The binder covered a stretch of 3-ketoacyl-ACP reductase from Actinomycetes where the enzyme's first strand, rich in valine, lay beside helices bearing both hydrocarbon side chains and arginines. Every statement about binding here rests on calculation, with structures and outcomes alike computed and none measured.

Target sequence: MDVVVHAAGVMTLAPLVDTDLDALDRMHRTNIRGTFVVDQQAARRLREGGAIINFSSSVLSLSLPGYSAYAATKGAVEAMTLILARELRGRDITVNAVAPGPTATDLFLKGKDEEAVERIAAQAPLERLGTPKDIAEVISFLAGPARWVNGQVVRANGGIV

Starting minibinder, 63 residues: MRFIIQNAPVRIRDGKVYADIYDIESDEEREVEVPLDGDVEILHSEYDEEDGVYNAVLLIRER

Predicted starting complex, target first:
């Protein structure tokens, strides 16, 4: 089974009024254009029975101050995902997005003390941060056996939203 | 055999090509040397002057 994954992403956080426009452009280029170009190449080349998996974020459902620019790029990713799934009718190809919640990665942990991490972990009913393994298991499920999951945004966030 | 298609930053050093490859099974990235005549094909690339890398779309053939 052929698999497409666009995992590269850039996140710069600031209130909208303070957002550096060069940082905004970088997020657009990487998160929006990057996803579009990967999906475009995939749609041209992927064989029947393949899977396209894009990366959104559960932050879209949290409405957090400082996230407007980043969240907008992930909203674009979700829109592309839903539309592409419809456009690939008849190709036996699934198109989904994974929307991770707070995950214990070097990027997430940078600049946060233990108390901040514990507060964030406590927000999910499962009372912990996700791990890269938690996210990889969802990706593997969508990339393999989940043939009836199509055109969906799958939140993997411990129940935070 | 399956294809993996992903975007990745690509750098050229000492006549060799390196890419930061995302691993689906671990959700991690690693820099690896990309053999141009092997299991990896560059489908698309654009140079990013700001970051000094090529933003590339790679097709990876896994066994």
């Amino acid at each position: 089974m052929d698999v497409v994954v666009h995992a590269a992403g850039v996140m710069t956080l600031a209130p909208l009024v303070d957002t550096d426009l060069d940082a905004l452009d970088r997020m657009h280029r990487t998160n929006i254009r990057g996803t579009f170009v990967v999906d475009q190449q995939a749609a041209r080349r992927l064989r029947e029975g393949g899977a396209i998996i894009n990366f959104s974020s559960s932050v879209l459902s949290l409405s957090l101050p400082g996230y407007s620019a980043y969240a907008a790029t992930k909203g674009a990713v979700e829109a592309m995902t839903l539309i592409l799934a419809r456009e690939l009718r008849g190709r036996d190809i699934t198109v989904n997005a994974v929307a991770p919640g707070p995950t214990a990665t070097d990027l997430f942990l940078k600049g946060k003390d233990e108390e901040a991490v514990e507060r964030i972990a406590a927000q999910a009913p499962l009372e912990r941060l996700g791990t890269p393994k938690d996210i990889a298991e969802v990706i593997s499920f969508l990339a393999g056996p989940a043939r009836w999951v199509n055109g969906q945004v799958v939140r993997a966030n411990g129940g935070i939203v | 055999m399956r294809f993996i298609i992903q975007n990745a930053p690509v750098r050229i050093r000492d006549g060799k090509v390196y890419a930061d490859i995302y691993d689906i099974e671990s959700d991690e990235e690693r820099e690896v040397e990309v053999p141009l005549d092997g299991d990896v094909e560059i489908l698309h690339s654009e140079y990013d002057e700001e970051d000094g890398v090529y933003n590339a779309v790679l097709l990876i053939r896994e066994r």

The binder's first strand paired with the target's through backbone hydrogen bonds to Val3 and Val5. Binder Tyr22 and Ile24 rested on a hydrophobic patch around target Val5 and Ile139, while the fourth and fifth strands met the helix carrying target Val37, Val38 and Gln41. Acidic binder residues paired with target Arg26, Arg29 and Arg33. Each round tested substitutions in the working design, meaning the best binder up to that point.

The first round made F3R in the binder's first strand, where Phe3 had only shared backbone hydrogen bonding with target Val3. Relative to the starting design, the substitution made the predicted interaction stronger, and it was kept. Arg3 preserved the pairing, extended it to target Met1, formed a salt bridge with target Asp2 and hydrogen-bonded to the backbone of target Arg45. The binder's Met1 also gained a backbone hydrogen bond to target Arg47. These polar links apparently outweighed the cost of placing Arg3 against the similarly charged Arg47.

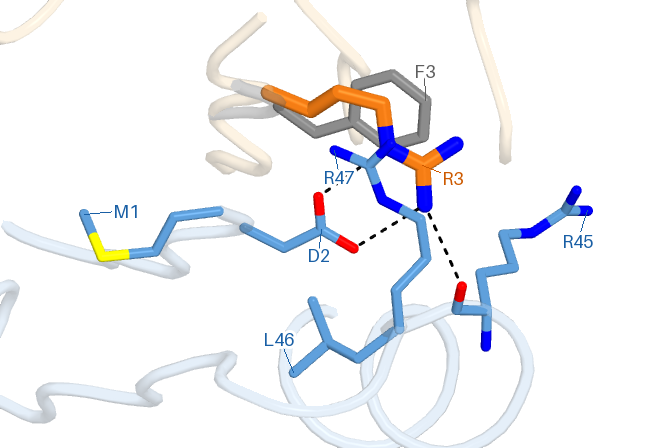
F3R near target Met1, Asp2, Arg45, Leu46 and Arg47, with the old side chain gray, the new one orange and target residues blue. Throughout, dashed lines are the polar contacts of just the one model drawn; the text goes by what most predictions agree on, which may be fewer bonds.

Next came R2G, at a neighboring binder residue that had lain against target Val3. It pushed predicted binding sharply downward. Gly2 only grazed target Met1, and binder Ile4 and Gln6 lost their contacts with target Val3 and Val5. Glycine has no side chain and favors strands poorly, so it probably loosened the whole paired edge.

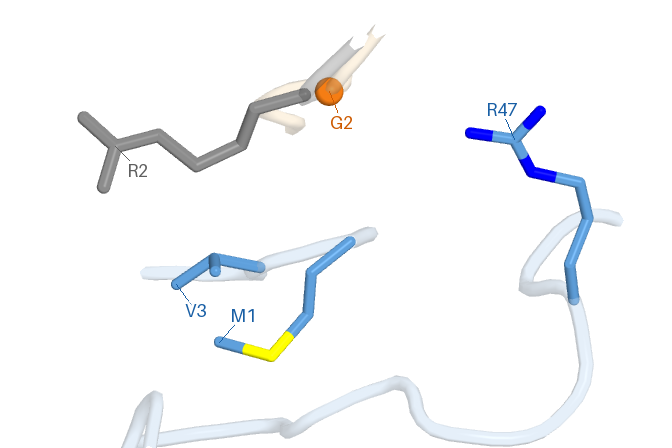
R2G with target Met1, Val3 and Arg47.

Round three tried L43D in the binder's fourth strand, where Leu43 had rested on target Gln41 and Arg45. The binder bearing it was predicted to hold the target far less well than the working design, and could not be placed with confidence. Although aspartate can pair with arginine, this position seemed to need a larger, nonpolar surface to cover the long target side chains.

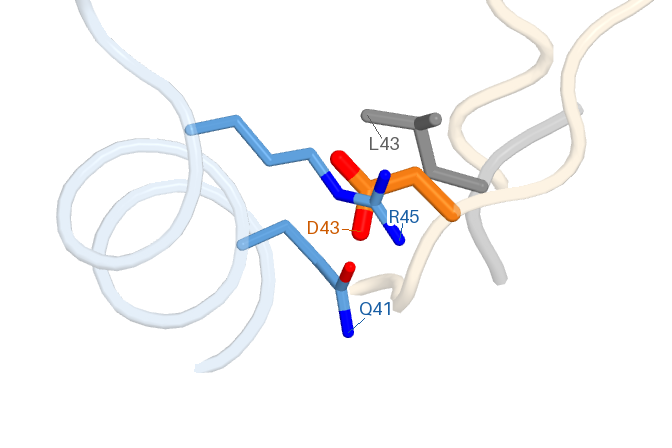
L43D laid onto the earlier design's pose, beside target Gln41 and Arg45.

Round four combined R3K and I5E. Binder Arg3 had supplied the salt bridge to target Asp2, while Ile5 had paired with target Val3 and Val5 and leaned on Val4 and Ala42. The pair proved a heavy loser for predicted binding, and no reliable arrangement of the complex emerged. Lysine retained the positive charge, so burying glutamate among hydrophobic groups was the likelier culprit, but neither substitution was tested alone.

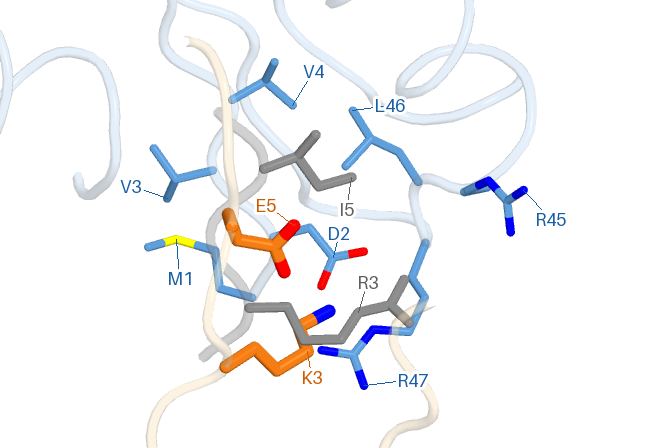
R3K and I5E laid onto the earlier design's pose, with target Met1 through Val4 and Arg45 through Arg47.

In round five, Y47L replaced a tyrosine in the binder's fourth strand that had no lasting contact with the target. Compared with the working design, it weakened the computed interaction. Leu47 made no steady contact either, but a salt bridge between binder Asp51 and target Arg26 disappeared. The tyrosine may have helped position the nearby acidic loop.

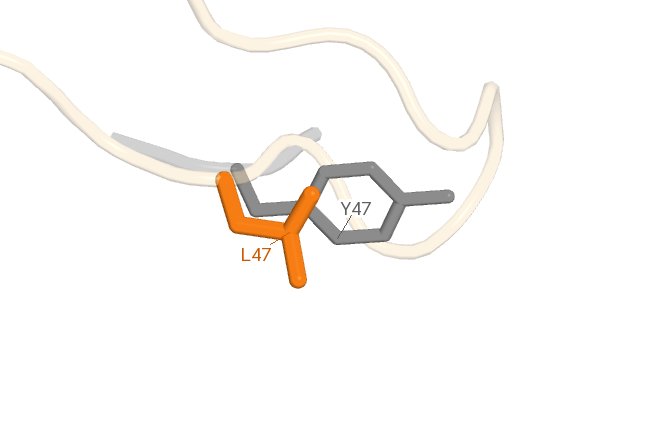
Y47L, with no target residue close enough to be drawn.

Round six introduced L43W, at the binder leucine lying on target Gln41 and Arg45. This moved predicted binding upward, and it joined F3R in the working design. Trp43 kept both contacts and added a hydrogen bond from its backbone to Arg45. Binder Ile5 now reached target Asp2 and Leu46, and Asn7 gained a backbone hydrogen bond to target His6, although the bonds from binder Met1 to Arg47 and from Arg3 to the Arg45 backbone were lost. The broad indole ring plausibly covered the helix better than leucine, a reading that also fitted the poor showing of aspartate.

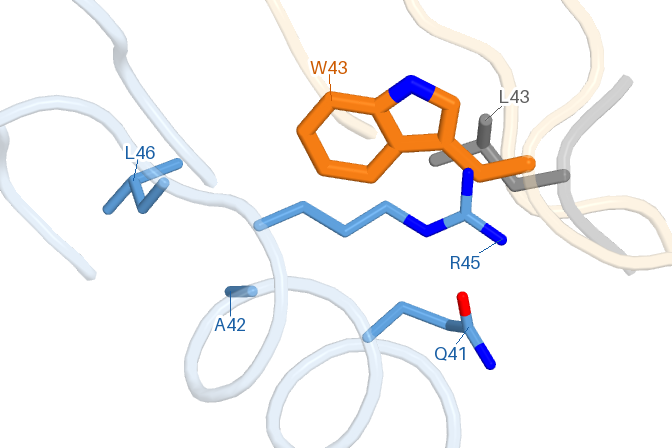
L43W with target Gln41, Ala42, Arg45 and Leu46.

The seventh round made I4A in the binder's first strand, where Ile4 had touched target Val3. The resulting binder was expected to stick much more weakly than the working design, and its position on the target became uncertain. Alanine offers less hydrophobic surface and a weaker preference for strands than isoleucine, and either loss could have unsettled the pairing.

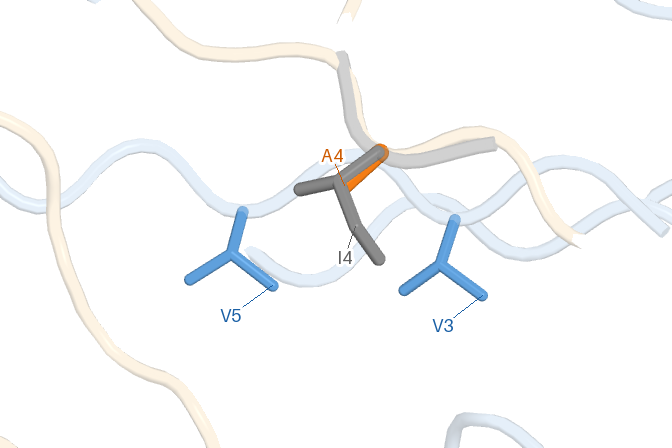
I4A with target Val3 and Val5.

Round eight tested H44L, at a fourth-strand binder histidine that had nestled against target Val37 and Gln41. It counted as a large loss for predicted binding, with no dependable model of the complex. A flat ring with polar nitrogens may have suited this partly polar spot in a way that branched, purely nonpolar leucine could not.

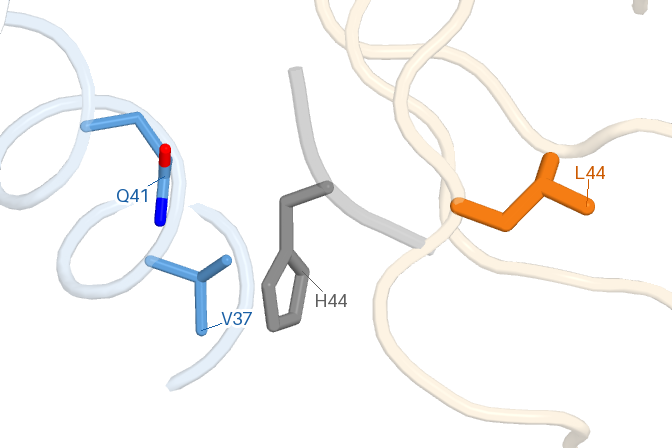
H44L laid onto the earlier design's pose, beside target Val37 and Gln41.

Round nine placed E50P in a binder loop, where Glu50 had been lying against target Arg29. Relative to the working design, the predicted interaction was neither clearly stronger nor weaker, and the substitution was not adopted. Pro50 had no persistent target contact. The glutamate's contact therefore seemed to contribute little, as is common at exposed edges where water competes for charged groups.

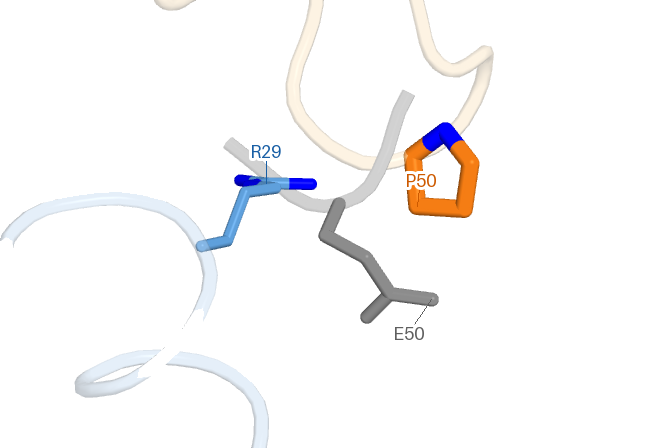
E50P with target Arg29.

Round ten brought Q6V to the binder's first strand, where Gln6 had rested on target Val5. It drove predicted binding steeply down, leaving no trustworthy placement of the binder. Valine generally suits both strands and hydrophobic neighbors, so the known contacts did not explain the result.

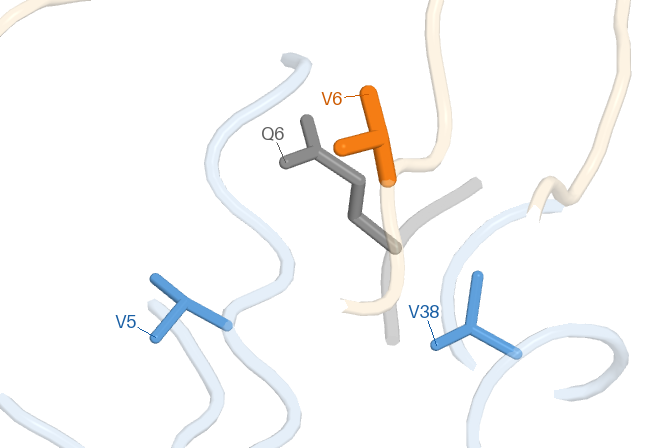
Q6V with target Val5 and Val38.

Round eleven tried Q6A at the same binder glutamine over target Val5. This binder was predicted to grip far more poorly than the working design, and it too lacked a well-defined position. Since branched and small replacements had both fared badly, glutamine's length or its polar amide probably mattered.

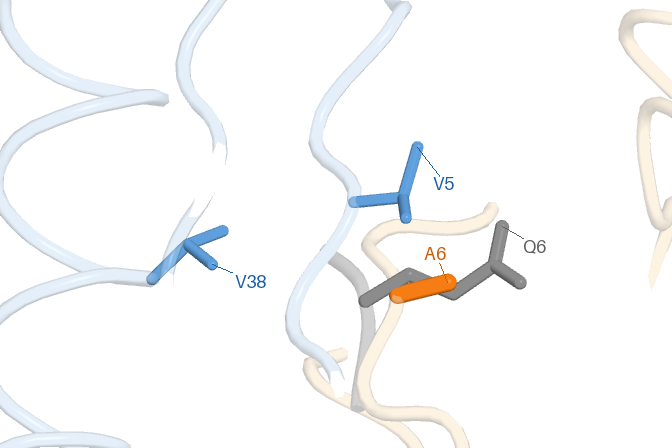
Q6A with target Val5 and Val38.

Round twelve paired W43L with H44L, changing the binder residues that had covered target Gln41 and Arg45, and Val37 and Gln41, respectively. The combination was a clear loser, with a large fall in predicted binding. Leu43 retained its two packing partners, but Leu44 hardly reached Val37. The hydrogen bonds lost in round six returned, while binder Ile4 slipped off target Val3 and Ile5 off Asp2 and Leu46. Both changes probably contributed, since each had been the poorer choice when compared singly, and a smaller neighbor did not rescue Leu44.

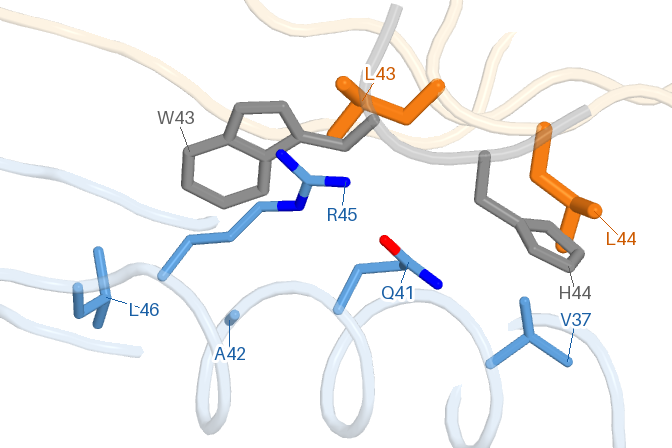
W43L and H44L with target Val37, Gln41, Ala42, Arg45 and Leu46.

In round thirteen, V57A shortened a residue in the binder's fifth strand that had sat on target Val38 and Gln41. It made the modelled interaction much weaker than that of the working design. Ala57 only brushed those residues, binder Asn7 lost its backbone hydrogen bond to target His6, and binder Glu50 came close to the like charge of target Asp22. Removing two methyl groups likely left a gap and let the binder shift.

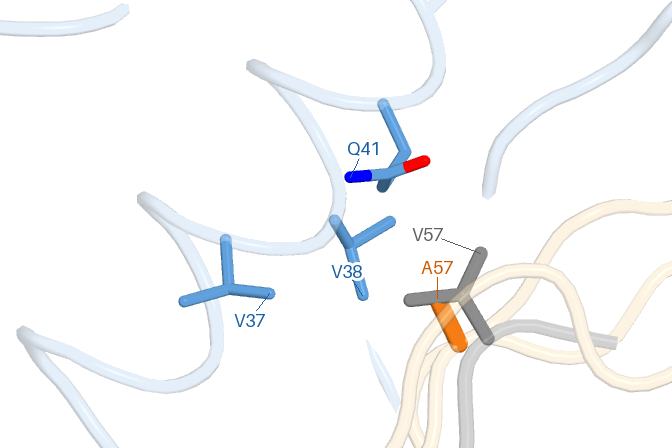
V57A with target Val37, Val38 and Gln41.

Round fourteen tried V57N at the same binder contact with target Val38 and Gln41. Predicted binding dropped steeply, and the binder could not be reliably positioned. Asparagine is near valine in size but polar, so together with the alanine result it suggested a need for both bulk and hydrophobicity.

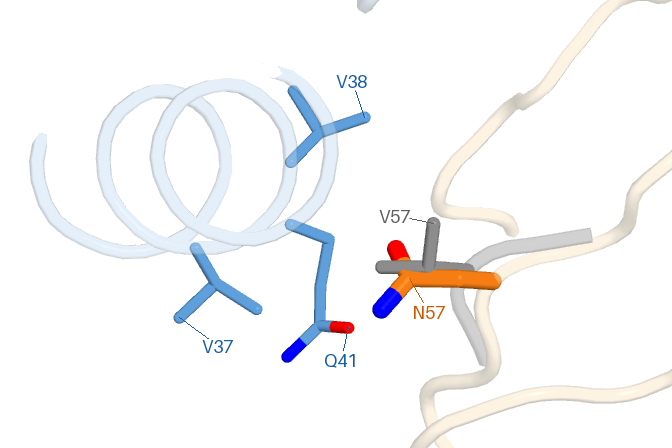
V57N laid onto the earlier design's pose, with target Val37, Val38 and Gln41.

Round fifteen combined I24V and E29D. Binder Ile24, in a loop, had lain on target Val5 and Ile139, while Glu29, in the third strand, had just grazed target Ala8. This binder was expected to stick less well than the working design. Val24 kept both partners, and Asp29 had no steady contact. Each side chain was a carbon shorter, which may have thinned the packing, though their effects could not be separated.

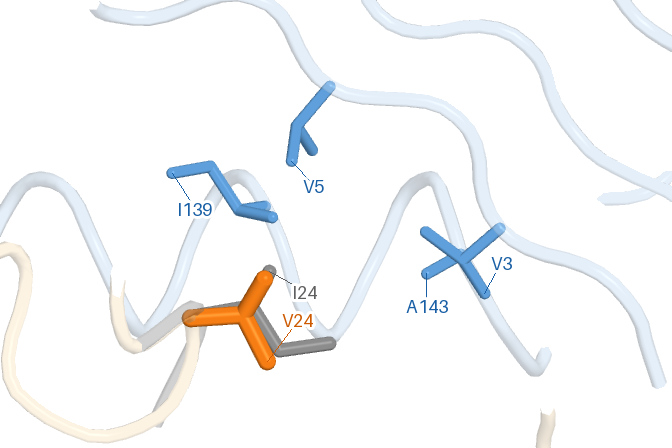
I24V with target Val3, Val5, Ile139 and Ala143.

Round sixteen made I42V and L59M in the binder's fourth and fifth strands, where neither original residue had steadily touched the target. The pair was a winner for predicted binding and was kept. The new residues also stayed clear of the target, though binder Met1 regained its backbone hydrogen bond to target Arg47. An adjustment within the binder was possible, but the contacts did little to explain the gain, and neither substitution could be credited alone.

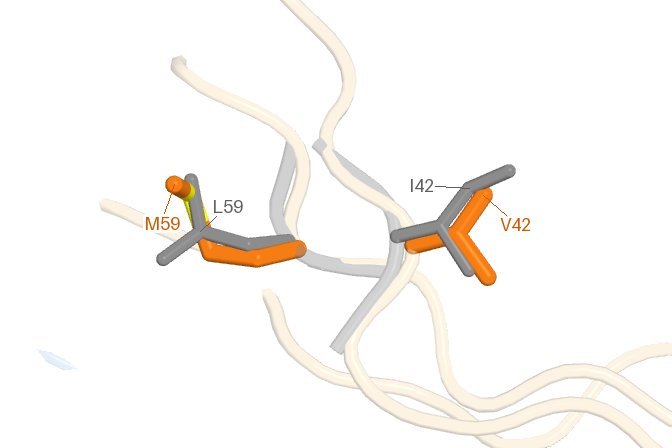
I42V and L59M, with no target residue close enough to be drawn.

The best design overall carried F3R, I42V, L43W and L59M. Its complex was modelled with confidence, and its predicted binding was far better than that of the starting binder.

Final sequence: MRRIIQNAPVRIRDGKVYADIYDIESDEEREVEVPLDGDVEVWHSEYDEEDGVYNAVLMIRER

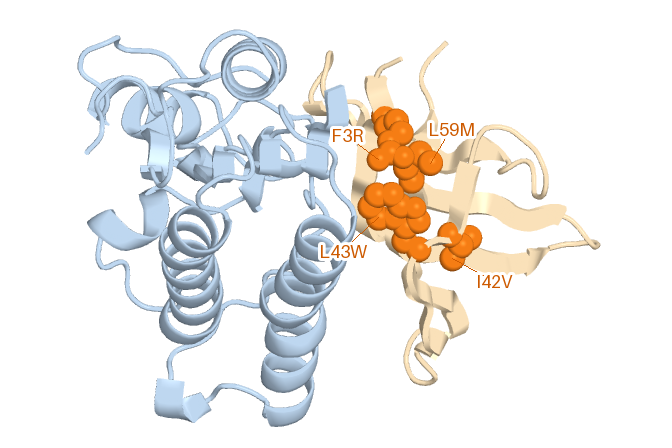
The whole final complex, with the target pale blue, the binder pale orange and side chains that differ from the start as orange spheres.

The predictions favored a binder with an intact first strand paired to the target's valine-rich strand. On the binder, that meant Arg2 and Ile4 against target Val3, Arg3 within reach of target Asp2, hydrophobic Ile5 beside target Val4, and Gln6 over target Val5. Against the helix, they favored a large aromatic side chain at binder position 43, histidine at 44 and a branched hydrophobic residue at 57. Binder Tyr22 and Ile24 covered the patch around target Ile139, though neither was varied alone. Away from direct contact, Tyr47 and the pairing of Val42 with Met59 were preferred, while the charge at position 50 appeared dispensable. The changes to avoid, by these predictions, were shrinking side chains along the paired strand or at position 57, putting short polar groups at 43 or 57, and replacing Gln6 or His44 with simple hydrocarbon side chains.